Engineer: The target is an ABM domain-containing protein from Chloroflexota: MGIRLVVSMQALPGKREVFIEESRQNAARVQNEKGCIEFKYLQDIEDPDNFILLENWADQESLELHWEGLRSRPPRSEEIRIMHGMERYEYTEGN

The starting nanobody is: EVQLVESGGGLVQAGGSLRLSCVASGITLERHFLAWYRQPPGNERDWVATIFRTQIQYADSVKGRFTVSRDNAKNTLYLQMNSLEPEDTATYYCWDLMEPIWGQGTLVTVSS

Backbone model:
Amino acid sequence: MGIRLVVSMQALPGKREVFIEESRQNAARVQNEKGCIEFKYLQDIEDPDNFILLENWADQESLELHWEGLRSRPPRSEEIRIMHGMERYEYTEGN
Amino acid sequence: EVQLVESGGGLVQAGGSLRLSCVASGITLERHFLAWYRQPPGNERDWVATIFRTQIQYADSVKGRFTVSRDNAKNTLYLQMNSLEPEDTATYYCWDLMEPIWGQGTLVTVSS
């Protein structure tokens, strides 16, 4: 059972370029993790400080390994961005 | 020093109800993206529900039976479980996405 996460967030005033660069580096790293099918940041064309992170994980075990990895890293700073929401969708992925 | 402590689990007969609590320290729950998960014996953790401010989302398997609420004054997240079934037997966990930590969990056993 695959997992789709849709995470909405906003870069704080003056932090857009730092957020983009940090996010680019984060996506490059996470895309190589076990079970990561997609990990992509998208920018809102009408409000360039708003972003969506699309995550797609093969199973819950892979997502939990990803979360365990987050605990070994410094916490993400709320001085750069804030989260507005997250949606989770579970699905049966076709081959 | 962020901590999440689950409680309220126990043995209950099918059709019964339980209310789980998750008391937080070191964070303000109202500002965090929180979830309930459960782990049936010998299986992976299953997502149960997510709450962020007023936005709540439930897994299909519990929709209509389980209700999430938060008491900001007590910094406590609740899971009201009604119409319990044996397949709801699991260790239930409170989880914080923004500070990825797991509580110790609380065991719910639903007997037929």

Where do they meet?

Analyst: Numbering each chain sequentially, the site spans a helical stretch of the target, including Glu64, Trp67, Leu70 and Arg71, and a strand from Met83 to Glu90. The binder's CDR1 and CDR2 face the strand, while CDR3 and the framework reach both. All structures here are computed, and every effect comes from comparing predicted interfaces rather than from measurement.

Engineer: The binder's CDR2 Phe52 rests on target Met83, His84 and Gly85. Its CDR3 Pro100 touches Leu70 and makes a backbone hydrogen bond to Arg71. Do Phe52→Glu and Pro100→Arg together hurt binding?

Analyst: Yes, predicted binding suffers, and no reliable pose emerges. Both put charge at nonpolar contacts, and Arg100 may repel target Arg71, but either could be responsible.

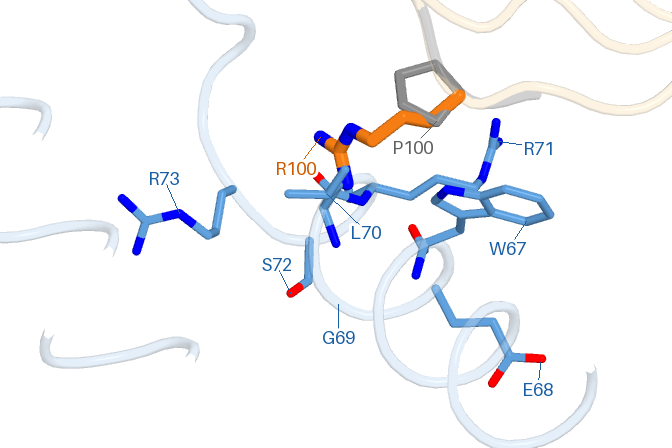
Pro100→Arg overlaid on the parent's pose near target Trp67, Leu70 and Arg71, with the old side chain gray, the new one orange and target residues blue. In every panel, a dashed line is a polar contact in that particular model; the discussion ignores those that don't recur across predictions.

Engineer: The binder's CDR1 Phe33 lies against target Gly85 and Met86. How does Phe33→Tyr affect the bound state?

Analyst: It is predicted to be destabilised, with the placement now uncertain. Only a hydroxyl is added, so this spot probably lacks room or a partner for it.

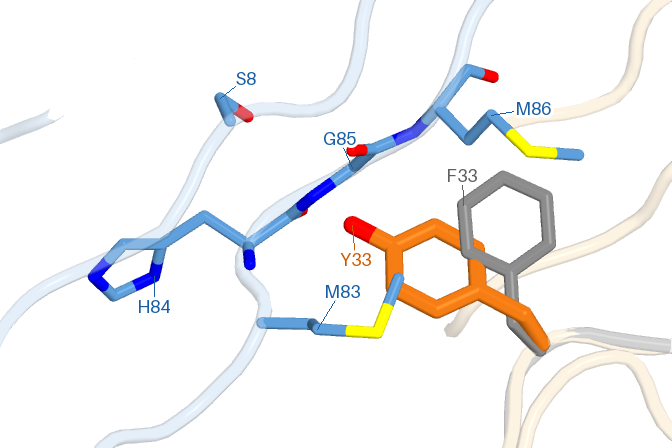
Phe33→Tyr overlaid on the parent's pose beside target Met83 to Met86.

Engineer: In CDR3, Trp95 contacts target Trp67, Leu97 contacts Met83 and Met86, and Ile101 grazes Arg71. With Trp95→Thr, Leu97→Trp and Ile101→Trp, does binding go down?

Analyst: Yes, in the prediction, which finds no convincing arrangement. Losing an aromatic contact could matter, as could crowding from two new tryptophans.

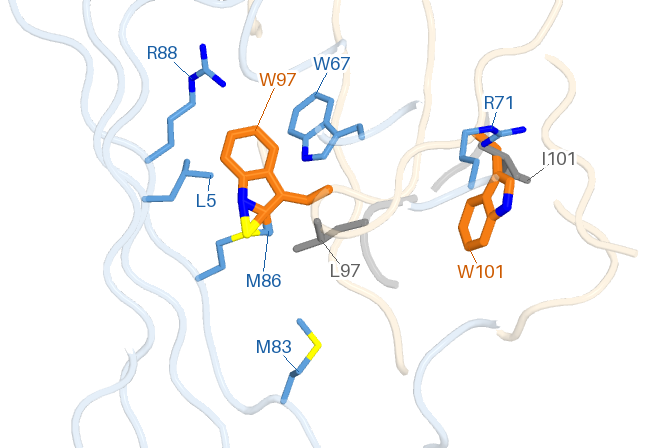
Leu97→Trp and Ile101→Trp near target Trp67, Arg71, Met83 and Met86.

Engineer: Back in CDR2, Phe52 covers target Met83 to Gly85, and Gln57 hydrogen-bonds to the Arg88 backbone. Do Phe52→Leu and Gln57→Leu strengthen the hold?

Analyst: No, modelled binding weakens and the pose is unresolved. Leucine's side chain cannot make that hydrogen bond, a plausible cost, though the change at 52 may contribute.

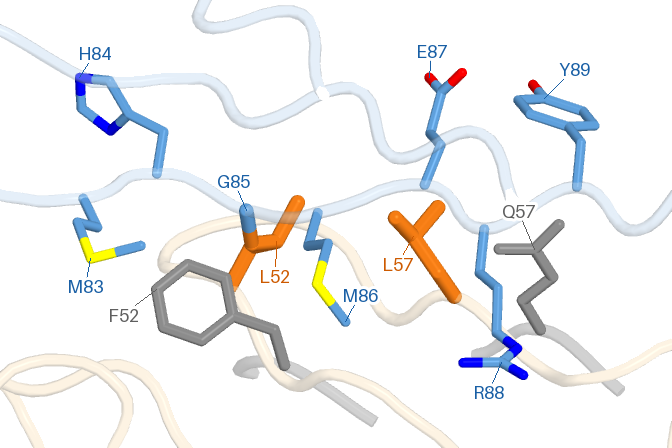
Phe52→Leu and Gln57→Leu along target Met83 to Tyr89.

Engineer: Should I worry about Phe33→Asp with Trp95→Thr? Those binder rings cover target Gly85 and Met86, and Trp67, respectively.

Analyst: Yes, binding is predicted to worsen, with no dependable pose. Small polar groups probably cover these nonpolar patches poorly.

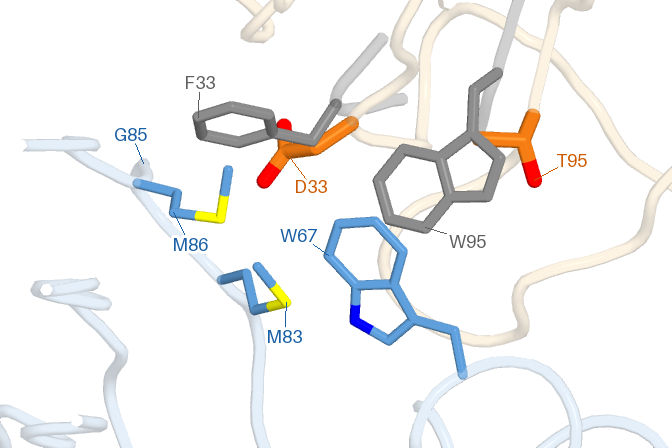
Phe33→Asp and Trp95→Thr near target Trp67, Gly85 and Met86.

Engineer: At those same contacts, do Phe33→Trp and Trp95→Ala hurt binding?

Analyst: Yes, the computed binding is poorer, and the docking is again uncertain. Alanine could leave target Trp67 uncovered, or Trp33 could crowd the strand. This pair cannot tell us which.

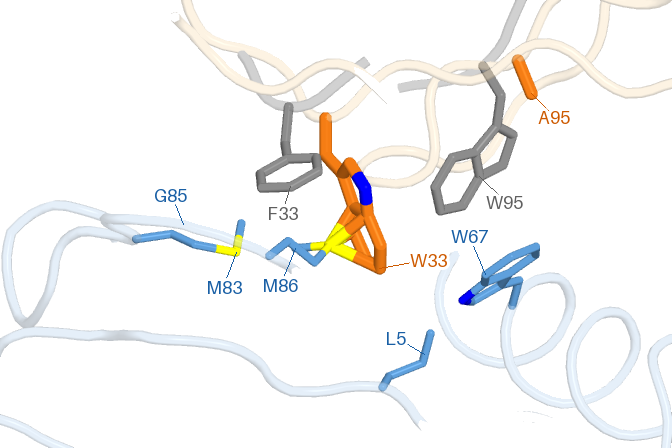
Phe33→Trp and Trp95→Ala near target Trp67, Met83 and Met86.

Engineer: How would you characterise Phe33→His alone, replacing the ring on target Gly85 and Met86?

Analyst: The modelled complex is destabilised and has no trustworthy pose. Together with tyrosine, this suggests that polar atoms suit position 33 badly, even within a ring.

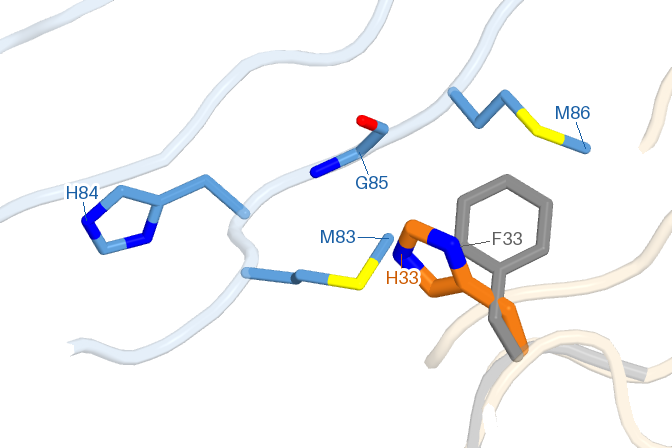
Phe33→His overlaid on the parent's pose beside target Met83 to Met86.

Engineer: The binder's CDR2 Gln55 only brushes target His84, Gly85 and Met86. After Gln55→Arg, does binding drop?

Analyst: No, it is predicted to rise. Arg55 lies against target Glu87 and forms a salt bridge with it, so its length and positive charge likely turn a marginal contact into a useful one. This variant becomes the parent.

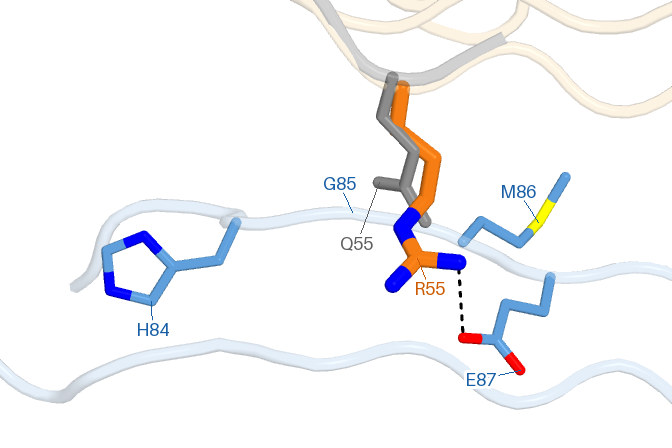
Gln55→Arg beside target His84 to Glu87.

Engineer: In this parent, the binder's Leu97 sits against target Trp67 and Met86. Does Leu97→Arg strengthen binding?

Analyst: No, predicted binding stays roughly where it was. Arg97 touches Met83 instead, and framework Arg45 gains packing on target Glu64. Arginine's hydrocarbon stem may substitute for leucine. The parent keeps Leu97.

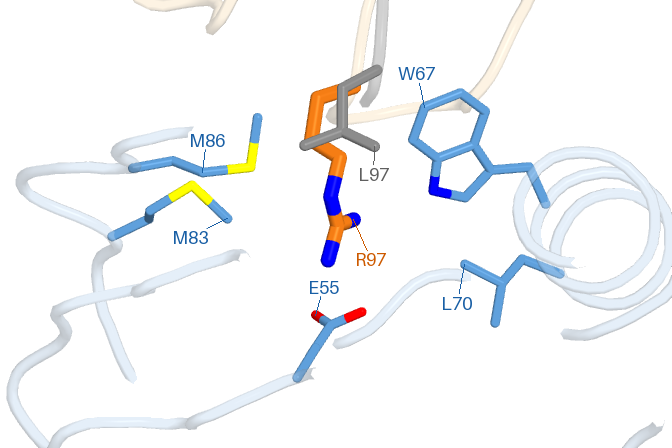
Leu97→Arg among target Trp67, Met83 and Met86.

Engineer: The binder's Trp95 touches target Trp67, and Glu99 has no lasting contact. Pro100 meets Trp67, Leu70 and Arg71, with its backbone bond to Arg71. Could Trp95→Ala, Glu99→Asn and Pro100→Val spoil binding?

Analyst: Yes, it is expected to worsen, and the binder cannot be placed with confidence. Every variant replacing Trp95 fares poorly, which suggests that its ring matters, but each also carries other mutations.

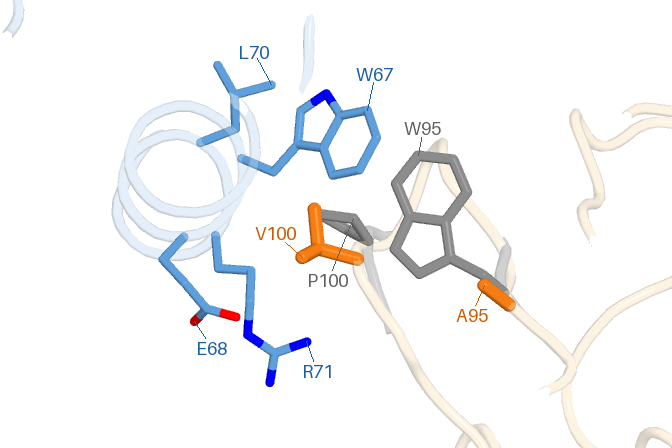
Pro100→Val and Trp95→Ala near target Trp67, Leu70 and Arg71.

Engineer: Does Pro100→Leu alone, at that same helical contact, hurt binding?

Analyst: No, it helps greatly in the prediction. Leu100 touches the same three target residues, although the backbone bond to Arg71 drops out and binder Phe52 loses Met83. The contacts alone don't explain so large a gain. Perhaps leucine fills the patch better or relaxes the loop. This is the new parent.

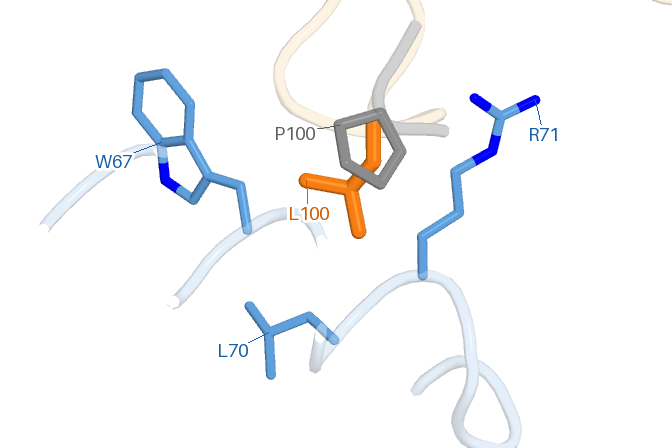
Pro100→Leu against target Trp67, Leu70 and Arg71.

Engineer: Now the binder's Phe52 touches target His84, Arg55 pairs with Glu87, and Leu97 meets Trp67 and Met86. What do Phe52→Ile, Arg55→Gln and Leu97→Arg do to the bound state?

Analyst: They are predicted to stabilise it, and all three carry forward. Ile52 settles on Gly85 and Met86, Arg97 touches Met86, and Gln55 has no steady partner. Binder Phe33 gains His84 and binder Arg53 hydrogen-bonds to the His84 backbone, while framework Glu44 leaves target Gln60. A closer fit along the strand may outweigh the lost salt bridge, though this variant alone credits no single mutation.

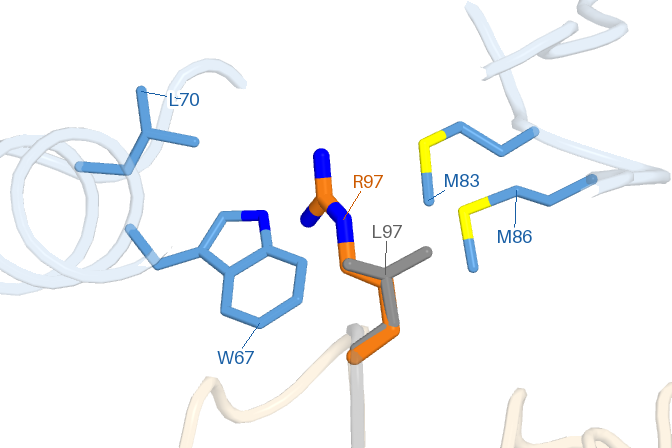
Leu97→Arg near target Trp67, Leu70, Met83 and Met86.

Engineer: With binder Ile52 on target Gly85 and Met86, does the reversal Ile52→Phe lower binding?

Analyst: Yes, modelled binding falls. Phe52 shifts to His84, binder Phe33 loses Met83 and His84, and Arg53 loses its hydrogen bond. This isolates isoleucine's advantage in this parent, probably because its compact shape lets its neighbours reach the strand. Ile52 stays.

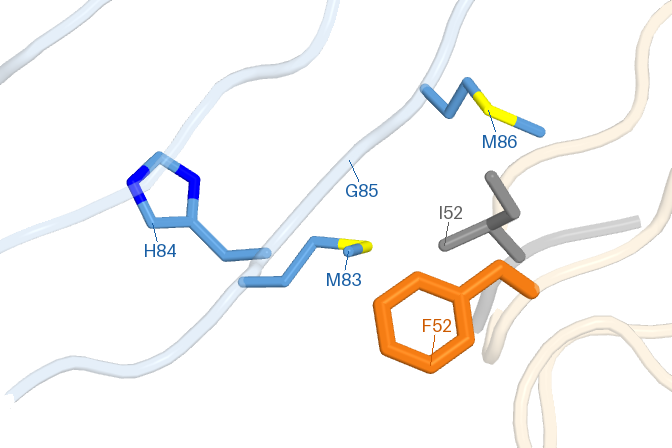
Ile52→Phe beside target Met83 to Met86.

Engineer: Ile52 still meets target Gly85 and Met86, and binder Glu99 skims Arg71. Do Ile52→Met and Glu99→Asp tighten the hold?

Analyst: No, it is predicted to loosen. Met52 moves to His84, as phenylalanine does, while Asp99 remains marginal. That points tentatively to shape at 52, although the aspartate is not tested separately.

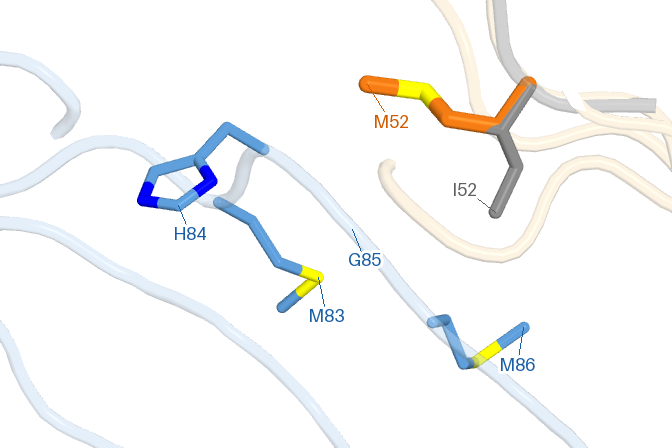
Ile52→Met beside target Met83 to Met86.

Engineer: Binder Glu99 skims target Arg71, while Leu100 covers Trp67, Leu70 and Arg71 and, in this parent, has the backbone bond to Arg71. Are Glu99→Arg and Leu100→Val cause for concern?

Analyst: Yes, computed binding worsens, so the parent stands. Val100 keeps Trp67 and Arg71 but loses Leu70 and the hydrogen bond, probably because it is shorter. Arg99 hardly touches Arg71, though the like charges may add a penalty.

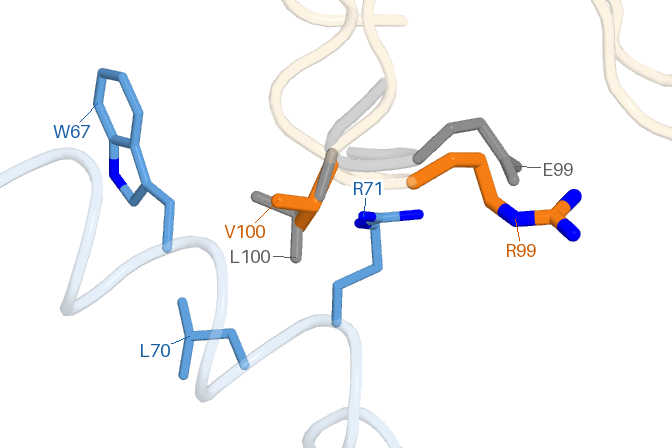
Leu100→Val and Glu99→Arg near target Trp67, Leu70 and Arg71.

Engineer: Binder Phe33 now spans target Met83 to Met86, and Gln55 has no steady contact. Do Phe33→Ile and Gln55→Arg hurt binding?

Analyst: No, they are predicted to help, and both are kept. Ile33 retains Met83, Gly85 and Met86. Arg55 hydrogen-bonds to the His84 backbone this time, while Arg53 loses its bond there. Binder Ile52 trades Met86 for His84, and binder Met98 gains Met83. Isoleucine preserves nonpolar packing and arginine helped once before, so either may drive the gain.

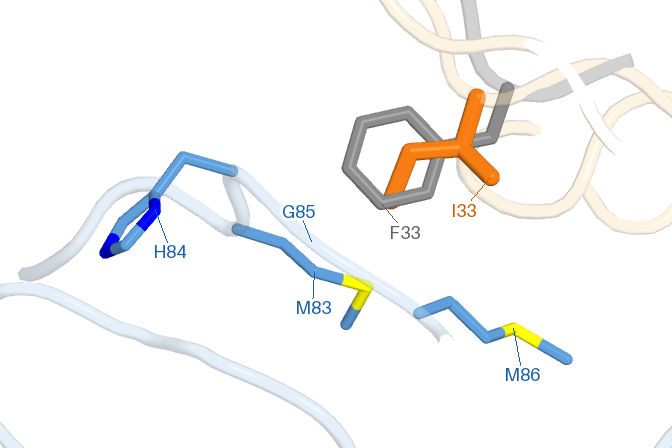
Phe33→Ile against target Met83 to Met86.

Engineer: Which design is best overall?

Analyst: That last variant, with Phe33→Ile, Phe52→Ile, Gln55→Arg, Leu97→Arg and Pro100→Leu. It has a confidently modelled interface and is predicted to bind far better than the start: EVQLVESGGGLVQAGGSLRLSCVASGITLERHILAWYRQPPGNERDWVATIIRTRIQYADSVKGRFTVSRDNAKNTLYLQMNSLEPEDTATYYCWDRMELIWGQGTLVTVSS

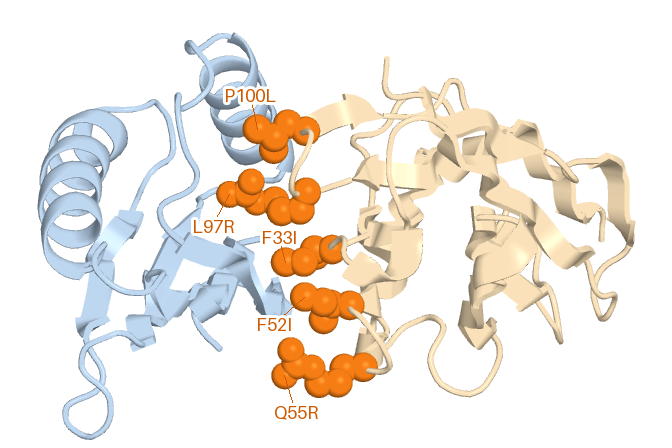
The final complex, with the target pale blue, the binder pale orange and side chains that differ from the start as orange spheres.

Engineer: What does this target want from a binder?

Analyst: The predictions favor nonpolar cover on two patches. On the helix, binder Leu100 spans target Trp67, Leu70 and Arg71, while Tyr37, Trp95 and Trp102 surround Trp67. Along target Met83 to Met86, they favor compact, branched isoleucine at binder position 52 and a nonpolar residue at 33, with leucine or arginine tolerated at 97.

Around those patches, they favor binder Arg55 reaching target Glu87 or the His84 backbone. The final model also retains hydrogen bonds from binder Tyr37 and Gln57 to target Arg88, and a salt bridge from binder Arg45 to target Glu64.

The clearest things to avoid are polar rings at 33 and a return to phenylalanine at 52 or proline at 100. Shrinking Trp95, replacing Gln57 with leucine, or placing valine or arginine at 100 also looks unfavorable, though that evidence comes only from combined mutations.